# Tuning a nanobody against a sugar ABC transporter permease

The target was a sugar ABC transporter permease from Cyanobacteriota.

Target sequence: MFTASTVRLTIALVDSELDDEEKDQAVRQLLTEFQELDEVERAERVLDPAPPEGNKALGGFLVNLLLLEVNQANIKRLFGFVGDRLSGKPIELEVEANGKKLKVKASSQEELAAAIKAAQEFVAV

Starting nanobody, numbered sequentially: QVQLQESGGGLVQAGGSLRLSCAASERISSLIGMGWYRQAPGKEREFVATILPFDYIKYADSVKGRFTISRDNAKNTVYLQMNSLKPEDTAVYYCAAYEGAGRVSADYWGQGTQVTVSS

In silico complex, binder last:
Amino acid sequence: MFTASTVRLTIALVDSELDDEEKDQAVRQLLTEFQELDEVERAERVLDPAPPEGNKALGGFLVNLLLLEVNQANIKRLFGFVGDRLSGKPIELEVEANGKKLKVKASSQEELAAAIKAAQEFVAV
Amino acid sequence: QVQLQESGGGLVQAGGSLRLSCAASERISSLIGMGWYRQAPGKEREFVATILPFDYIKYADSVKGRFTISRDNAKNTVYLQMNSLKPEDTAVYYCAAYEGAGRVSADYWGQGTQVTVSS
Repeated sequence: MFTASTVRLTIALVDSELDDEEKDQAVRQLLTEFQELDEVERAERVLDPAPPEGNKALGGFLVNLLLLEVNQANIKRLFGFVGDRLSGKPIELEVEANGKKLKVKASSQEELAAAIKAAQEFVAV
Repeated sequence: QVQLQESGGGLVQAGGSLRLSCAASERISSLIGMGWYRQAPGKEREFVATILPFDYIKYADSVKGRFTISRDNAKNTVYLQMNSLKPEDTAVYYCAAYEGAGRVSADYWGQGTQVTVSS
């Protein structure tokens, strides 16, 4: 690659022990943390076009999703941060690069390390 | 700029089925989500179905159990299978796509395809 490309990383908190408000709070905190990283070009929540009734106070977002856009040159450092910050938390990662997608799940520290390694290899090609 | 083109609309008797297609001019894998909206004459455009990240799927209550949304990334196409159609499903159906998160409305819209369900 002679030019940098953007990698999209979507993170889903899938901890069944958290309710919607708890997931919302966790994603809001993560959003702030990622928005402050130099490695991240864009961090956003995903709008829910049909929010459940009674949950409009949560701003109409999918409560458990966070979307990041990262320059490919920074992606290894970002994955390091994700591995450290989300270690041991049940999550799903979806990585999109060059029109291809990789989706991985992790519910343990070992599974997260494997998921990060798979994502790094996916982006490297 | 993503261009969306719907097809598959038409006239069908109540209880019948139609399958709508929405072809995208660019890779749909680079979009946050895609979905379907509809607008009946004299009414506001309303949400029908969407596919979001992680293949999360949402339906309007009025179509749950009757409509199925799916996607084929290799063909850059999203589908809406509409079964057990009712006269109240008569509307122009629009394909929609979300490129940016945190927006109230979709970023791209197709031109629409007419679905007419006769009683």

Every structure and outcome here was computed, not measured in an assay.

## Trial 1: S29D+K58Y

As a result of S29D+K58Y, predicted affinity decreased. Neither the starting nanobody nor this variant, altered in CDR1 and CDR2, could be placed reliably on the target, so no contacts explained the drop. The starting design remained the template, the best design so far and the base for further swaps.

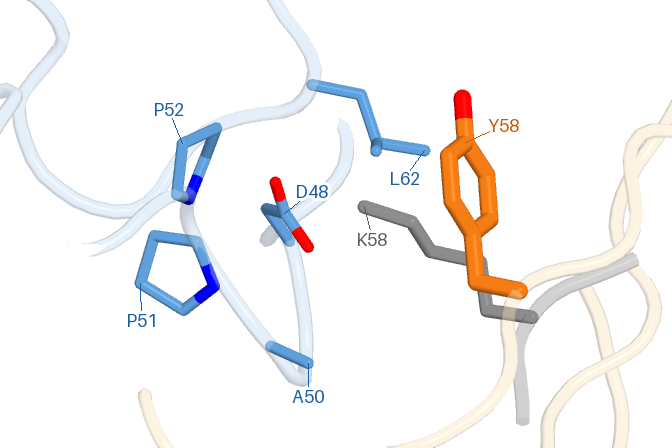
K58Y, with the old side chain in gray, the new one in orange, and target residues including Asp48, Ala50 and Leu62 in blue. The close-ups each come from a single predicted structure, whose polar contacts are dashed; only those that persist from model to model count as bonds in the text.

## Trial 2: F54I+G100D+R103K

F54I+G100D+R103K had essentially no effect on predicted binding, and the template stayed. The variant did settle into a credible pose. In CDR2, Ile54 lay against target strand residues including Thr10, Ala12 and Lys103, with a backbone hydrogen bond to the target's Glu94. In CDR3, Lys103 of the binder only grazed target Leu47, while Asp100 sat near target Glu44. Repulsion between those acids may have cancelled a gain from the isoleucine.

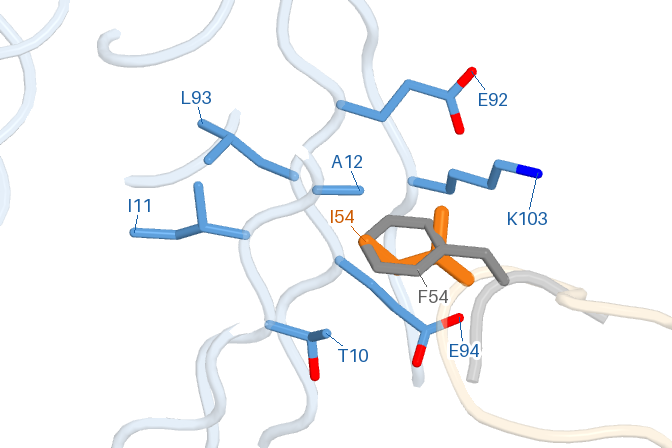
F54I beside target Thr10, Ala12, Glu94 and Lys103.

## Trial 3: S30D+L52V+A101N

What S30D+L52V+A101N did, basically, was reduce predicted binding. It added an acid to CDR1, shortened a hydrophobic side chain in CDR2 and put an amide in CDR3. With no trustworthy pose before or after, the cause remained unclear, and the swaps were dropped.

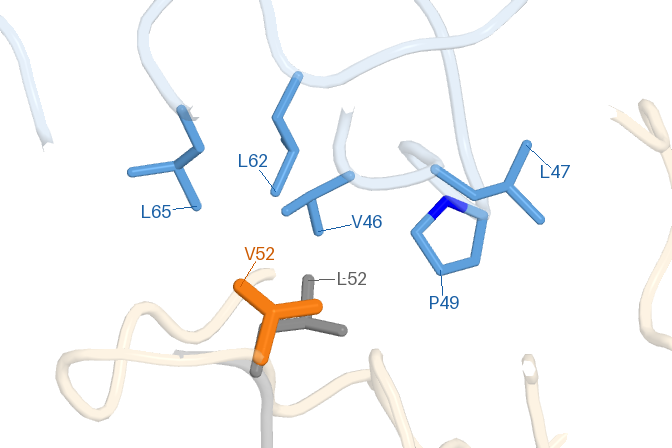
L52V with target Val46, Pro49 and Leu62.

## Trial 4: R27K+D55N+V104Y

The binder received R27K+D55N+V104Y, and the predicted outcome was a decline in binding. These swaps kept a positive charge in CDR1, removed a negative one from CDR2 and added an aromatic ring to CDR3. Again there was no dependable structure to interpret, and the template was unchanged.

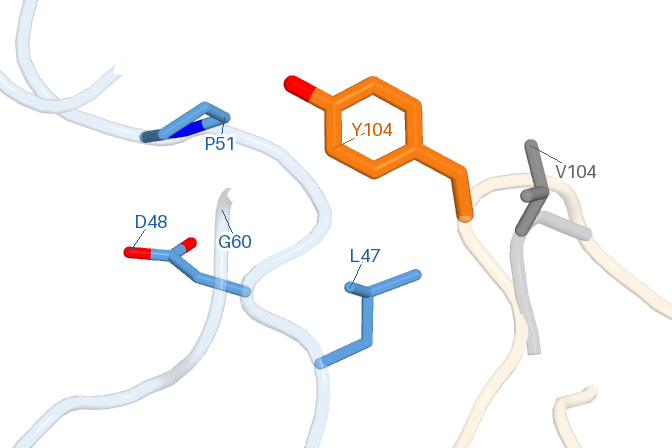
V104Y with target Leu47, Asp48 and Pro51.

## Trial 5: R27N+F54L

In the modelled complex, R27N+F54L was a strongly affinity-enhancing change, and it became the template. The nanobody now had a well-defined pose. Asn27 in CDR1 hydrogen-bonded to the backbone of target Gly99. Leu54 in CDR2 nestled against the target's Thr10, Ala12, Glu92, Glu94 and Lys103, and its backbone hydrogen-bonded to that same Glu94.

Even charged residues offer carbon-rich stems to pack against, and leucine may have fitted among them better than a broad phenyl ring. Because the swaps arrived together, neither could take sole credit.

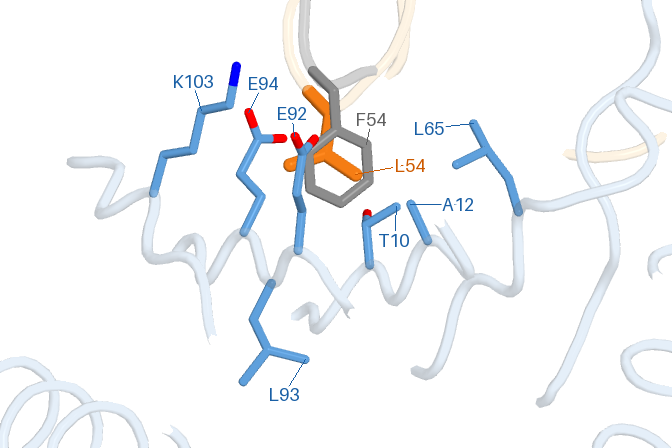
F54L among target Thr10, Ala12, Glu92, Glu94 and Lys103.

## Trial 6: T50G+L52R

As a result of T50G+L52R, computed affinity fell, so the template stayed. In CDR2, Thr50 had rested on target Pro49, and glycine, lacking a side chain, kept no lasting contact. Leu52 had touched target Leu62, while Arg52 reached the target's Val46 and Pro49 as well. That wider reach put a charge among nonpolar residues, a plausible cost alongside the lost threonine packing.

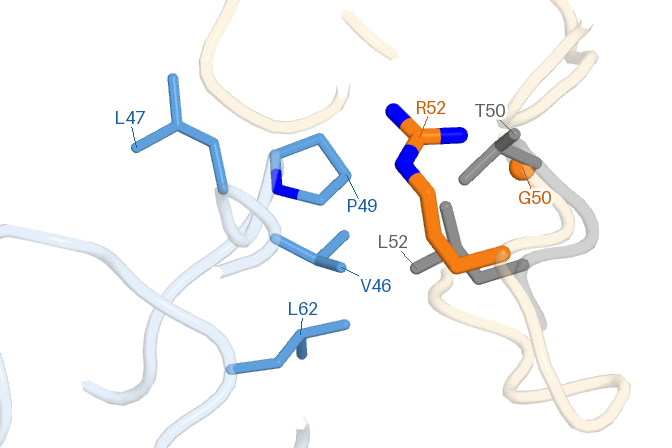
T50G+L52R near target Val46, Pro49 and Leu62.

## Trial 7: L54Y+R103P

L54Y+R103P sharply weakened predicted binding and was discarded. The variant no longer had a reliable pose. The binder's Leu54 had been well seated on the target strands, whereas its Arg103 had only brushed target Leu47. Tyrosine may have been too bulky, echoing the original phenylalanine, but proline could also have distorted CDR3.

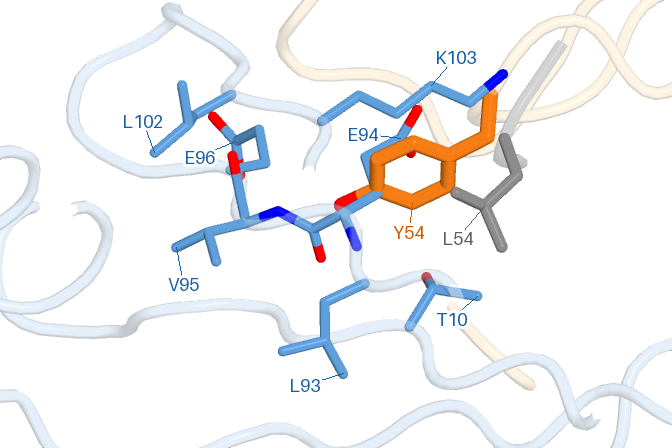
L54Y laid onto the template's pose, with target Thr10, Glu94 and Lys103.

## Trial 8: K58R+Y98R

What K58R+Y98R did was boost predicted binding, making this the new template. In CDR3, Tyr98 had made no consistent contact, but Arg98 hydrogen-bonded to the backbone of target Leu47. Arginine's long side chain, tipped with hydrogen-bond donors, suits an exposed backbone carbonyl.

In CDR2, Arg58 kept lysine's salt bridge to target Asp48 and packed against that residue, but gave up contacts with target Pro49 and Ala50. The binder's Ala101 also lost a backbone hydrogen bond to target Glu44. Arg98 looked like the likelier source of the gain, though it was not tested alone.

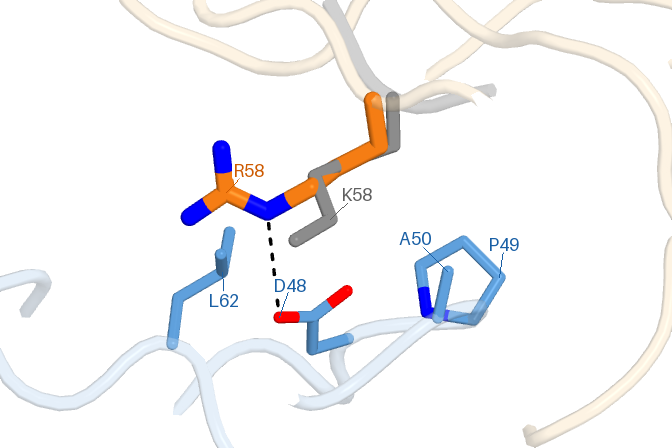
K58R beside target Asp48, Pro49 and Ala50.

## Trial 9: R98D+G102L

The next change was R98D+G102L, and expected binding declined. Both swaps were in CDR3. Asp98 lost the hydrogen bond to target Leu47, as might be expected of a short acid that cannot donate to a carbonyl. Leu102 leaned on target Glu44, which glycine had only skimmed, but any benefit was apparently outweighed. The template stood.

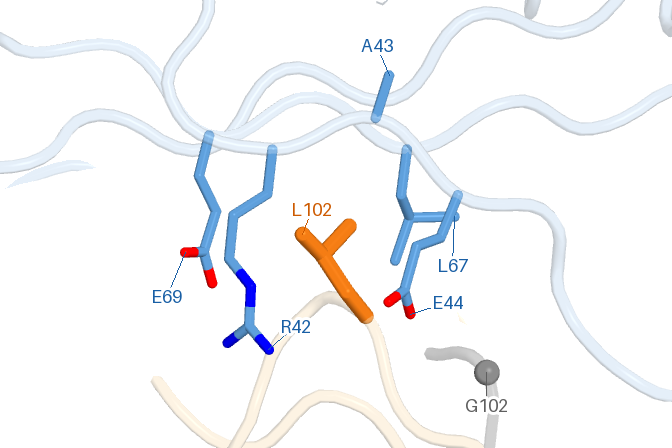
G102L, with the old binder laid onto the new pose, near target Arg42, Glu44 and Leu67.

## Trial 10: L54Q+A101F

For the modelled complex, L54Q+A101F was an affinity-reducing change and was not kept. Gln54 formed new hydrogen bonds with target Thr10 and Glu92 but lost leucine's packing against target Glu94 and Lys103. Polar groups must shed water to form such bonds, so the exchange may have gained little.

In CDR3, Phe101 spread across target residues including Arg42, Glu44 and Leu67, but lacked Ala101's backbone-to-backbone hydrogen bond with target Leu47. CDR1 also lost packing, suggesting that the binder had shifted.

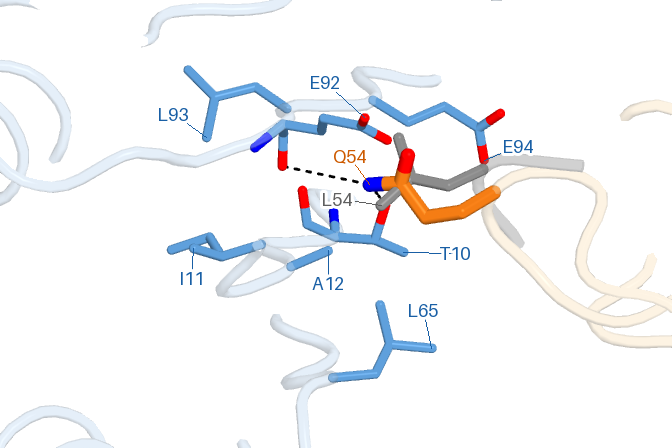
L54Q among target Thr10, Ala12, Leu65 and Glu92.

## Trial 11: P53L+G102L+A106P

As a result of P53L+G102L+A106P, predicted affinity increased, and the variant became the template. In CDR2, Leu53 kept proline's contact with target Thr10 and extended to target Leu67, a natural hydrophobic partner. In CDR3, Leu102 again lay against target Glu44, while position 106 made no steady contact before or after.

The binder's Arg58 also picked up target Pro49 and Ala50, although its Ile32 and Leu54 lost some packing. Better nonpolar contact plausibly helped, but the contributions could not be separated.

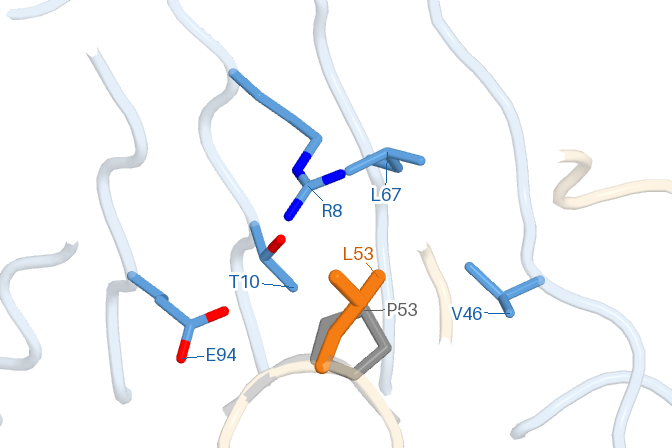
P53L near target Thr10, Val46 and Leu67.

## Trial 12: S30N+R98Y

S30N+R98Y greatly weakened computed binding, leaving the template in place. In CDR1, Asn30 preserved serine's backbone hydrogen bond to target Arg8. Tyr98, however, traded arginine's hydrogen bond with target Leu47 for packing against target Pro49. The binder's Arg58 and Val104 came off that proline as its Thr50 moved onto it. The lost bond and this rearrangement seemed the likeliest causes.

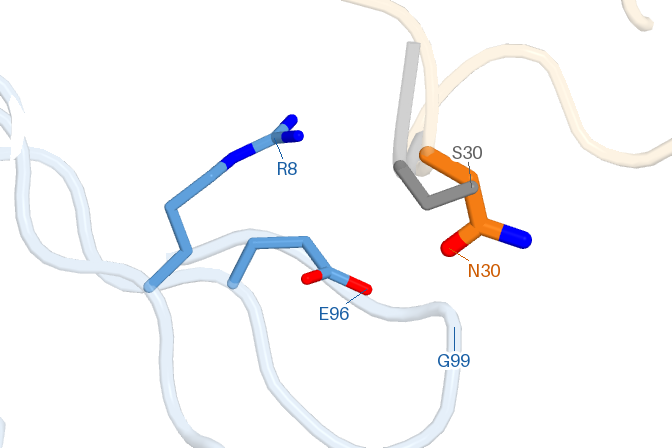
S30N with target Arg8, Glu96 and Gly99.

## Trial 13: L31Y+L54K

What L31Y+L54K did, in short, was lower predicted binding, and neither swap was kept. Position 31 in CDR1 hardly reached target Arg8 with either side chain. Lys54 formed salt bridges with target Glu92 and Glu94, but lost the backbone hydrogen bond to the latter and the packing against target Ala12 and Lys103. Pairing charges carries a desolvation cost, and here it may not have replaced leucine's fit.

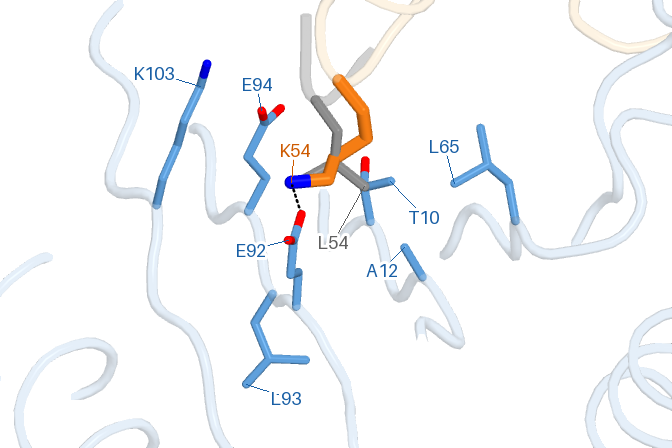
L54K beside target Thr10, Leu65, Glu92 and Glu94.

## Trial 14: I32V+R98W

The binder was given I32V+R98W, and the outcome was a steep decline in predicted binding. The template stayed. Ile32 in CDR1 had only glancing contacts with target Arg8, Val46 and Leu67, and valine kept just the one with Val46. Trp98 behaved much like tyrosine: it settled on target Pro49, the hydrogen bond to target Leu47 vanished, and the binder's Arg58 lost packing. The repeated pattern pointed toward position 98.

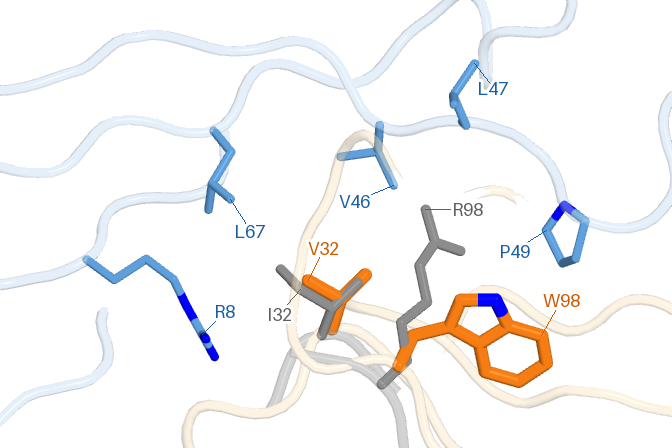
I32V+R98W with target Arg8, Val46, Leu47 and Pro49.

## Trial 15: S29I+Y56I

In the predicted complex, S29I+Y56I was roughly affinity-neutral, so the template was retained. In CDR1, Ile29 kept the backbone hydrogen bond to target Arg8, lost serine's bond to target Gly99, and added packing against target Glu96 and Lys100. In CDR2, Ile56 lost tyrosine's hydrogen bond to target Asn64 and most of its contact with target Leu65. Gains and losses may have balanced.

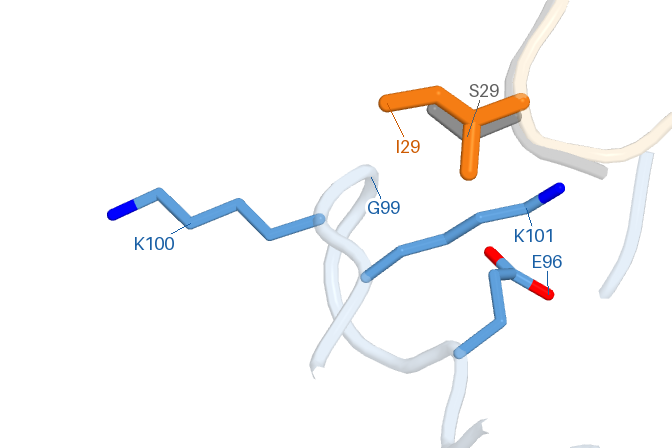
S29I near target Glu96, Gly99, Lys100 and Lys101.

## The best design and what this target wants

The best design came from trial 11. It carried R27N+P53L+F54L+K58R+Y98R+G102L+A106P, had a confidently modelled interface, and was predicted to bind far better than the start.

Final sequence: QVQLQESGGGLVQAGGSLRLSCAASENISSLIGMGWYRQAPGKEREFVATILLLDYIRYADSVKGRFTISRDNAKNTVYLQMNSLKPEDTAVYYCAAREGALRVSPDYWGQGTQVTVSS

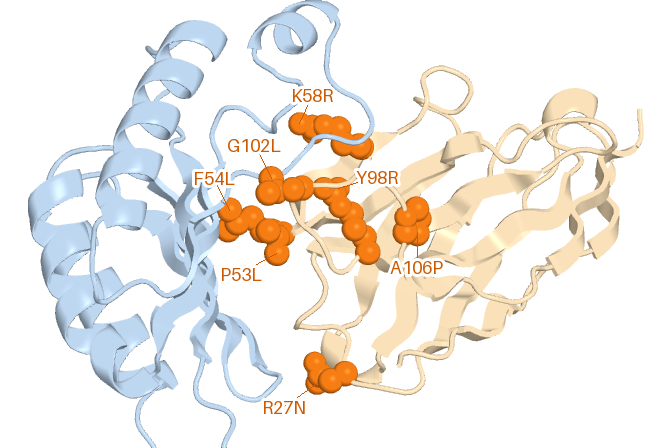
The final complex, with the target in pale blue, the binder in pale orange, and side chains that differ from the start as orange spheres.

The predictions favored medium-sized aliphatic side chains in CDR2: Leu53 against target Thr10 and Leu67, and Leu54 against target Thr10, Ala12, Glu94 and Lys103. They also favored hydrogen bonds to the backbone of target Leu47, from the binder's long Arg98 side chain and the backbone of its small Ala101.

Around these positions, the binder's Arg58 and Asp55 paired with target Asp48 and Lys103, and its Tyr56 bonded to target Asn64. In CDR1, the small polar Asn27, Ser29 and Ser30 engaged target Gly99 and Arg8, though isoleucine appeared tolerable at 29. The binder's Leu102 covered target Glu44, while its Val104 and framework Phe47 met target Pro49.

Since every trial combined swaps, lessons about single positions remain inferences. With that limit, the predictions argued against aromatic, amide or positively charged side chains at binder position 54, acids or aromatics at 98, a bulky ring at 101, and glycine at 50 together with arginine at 52.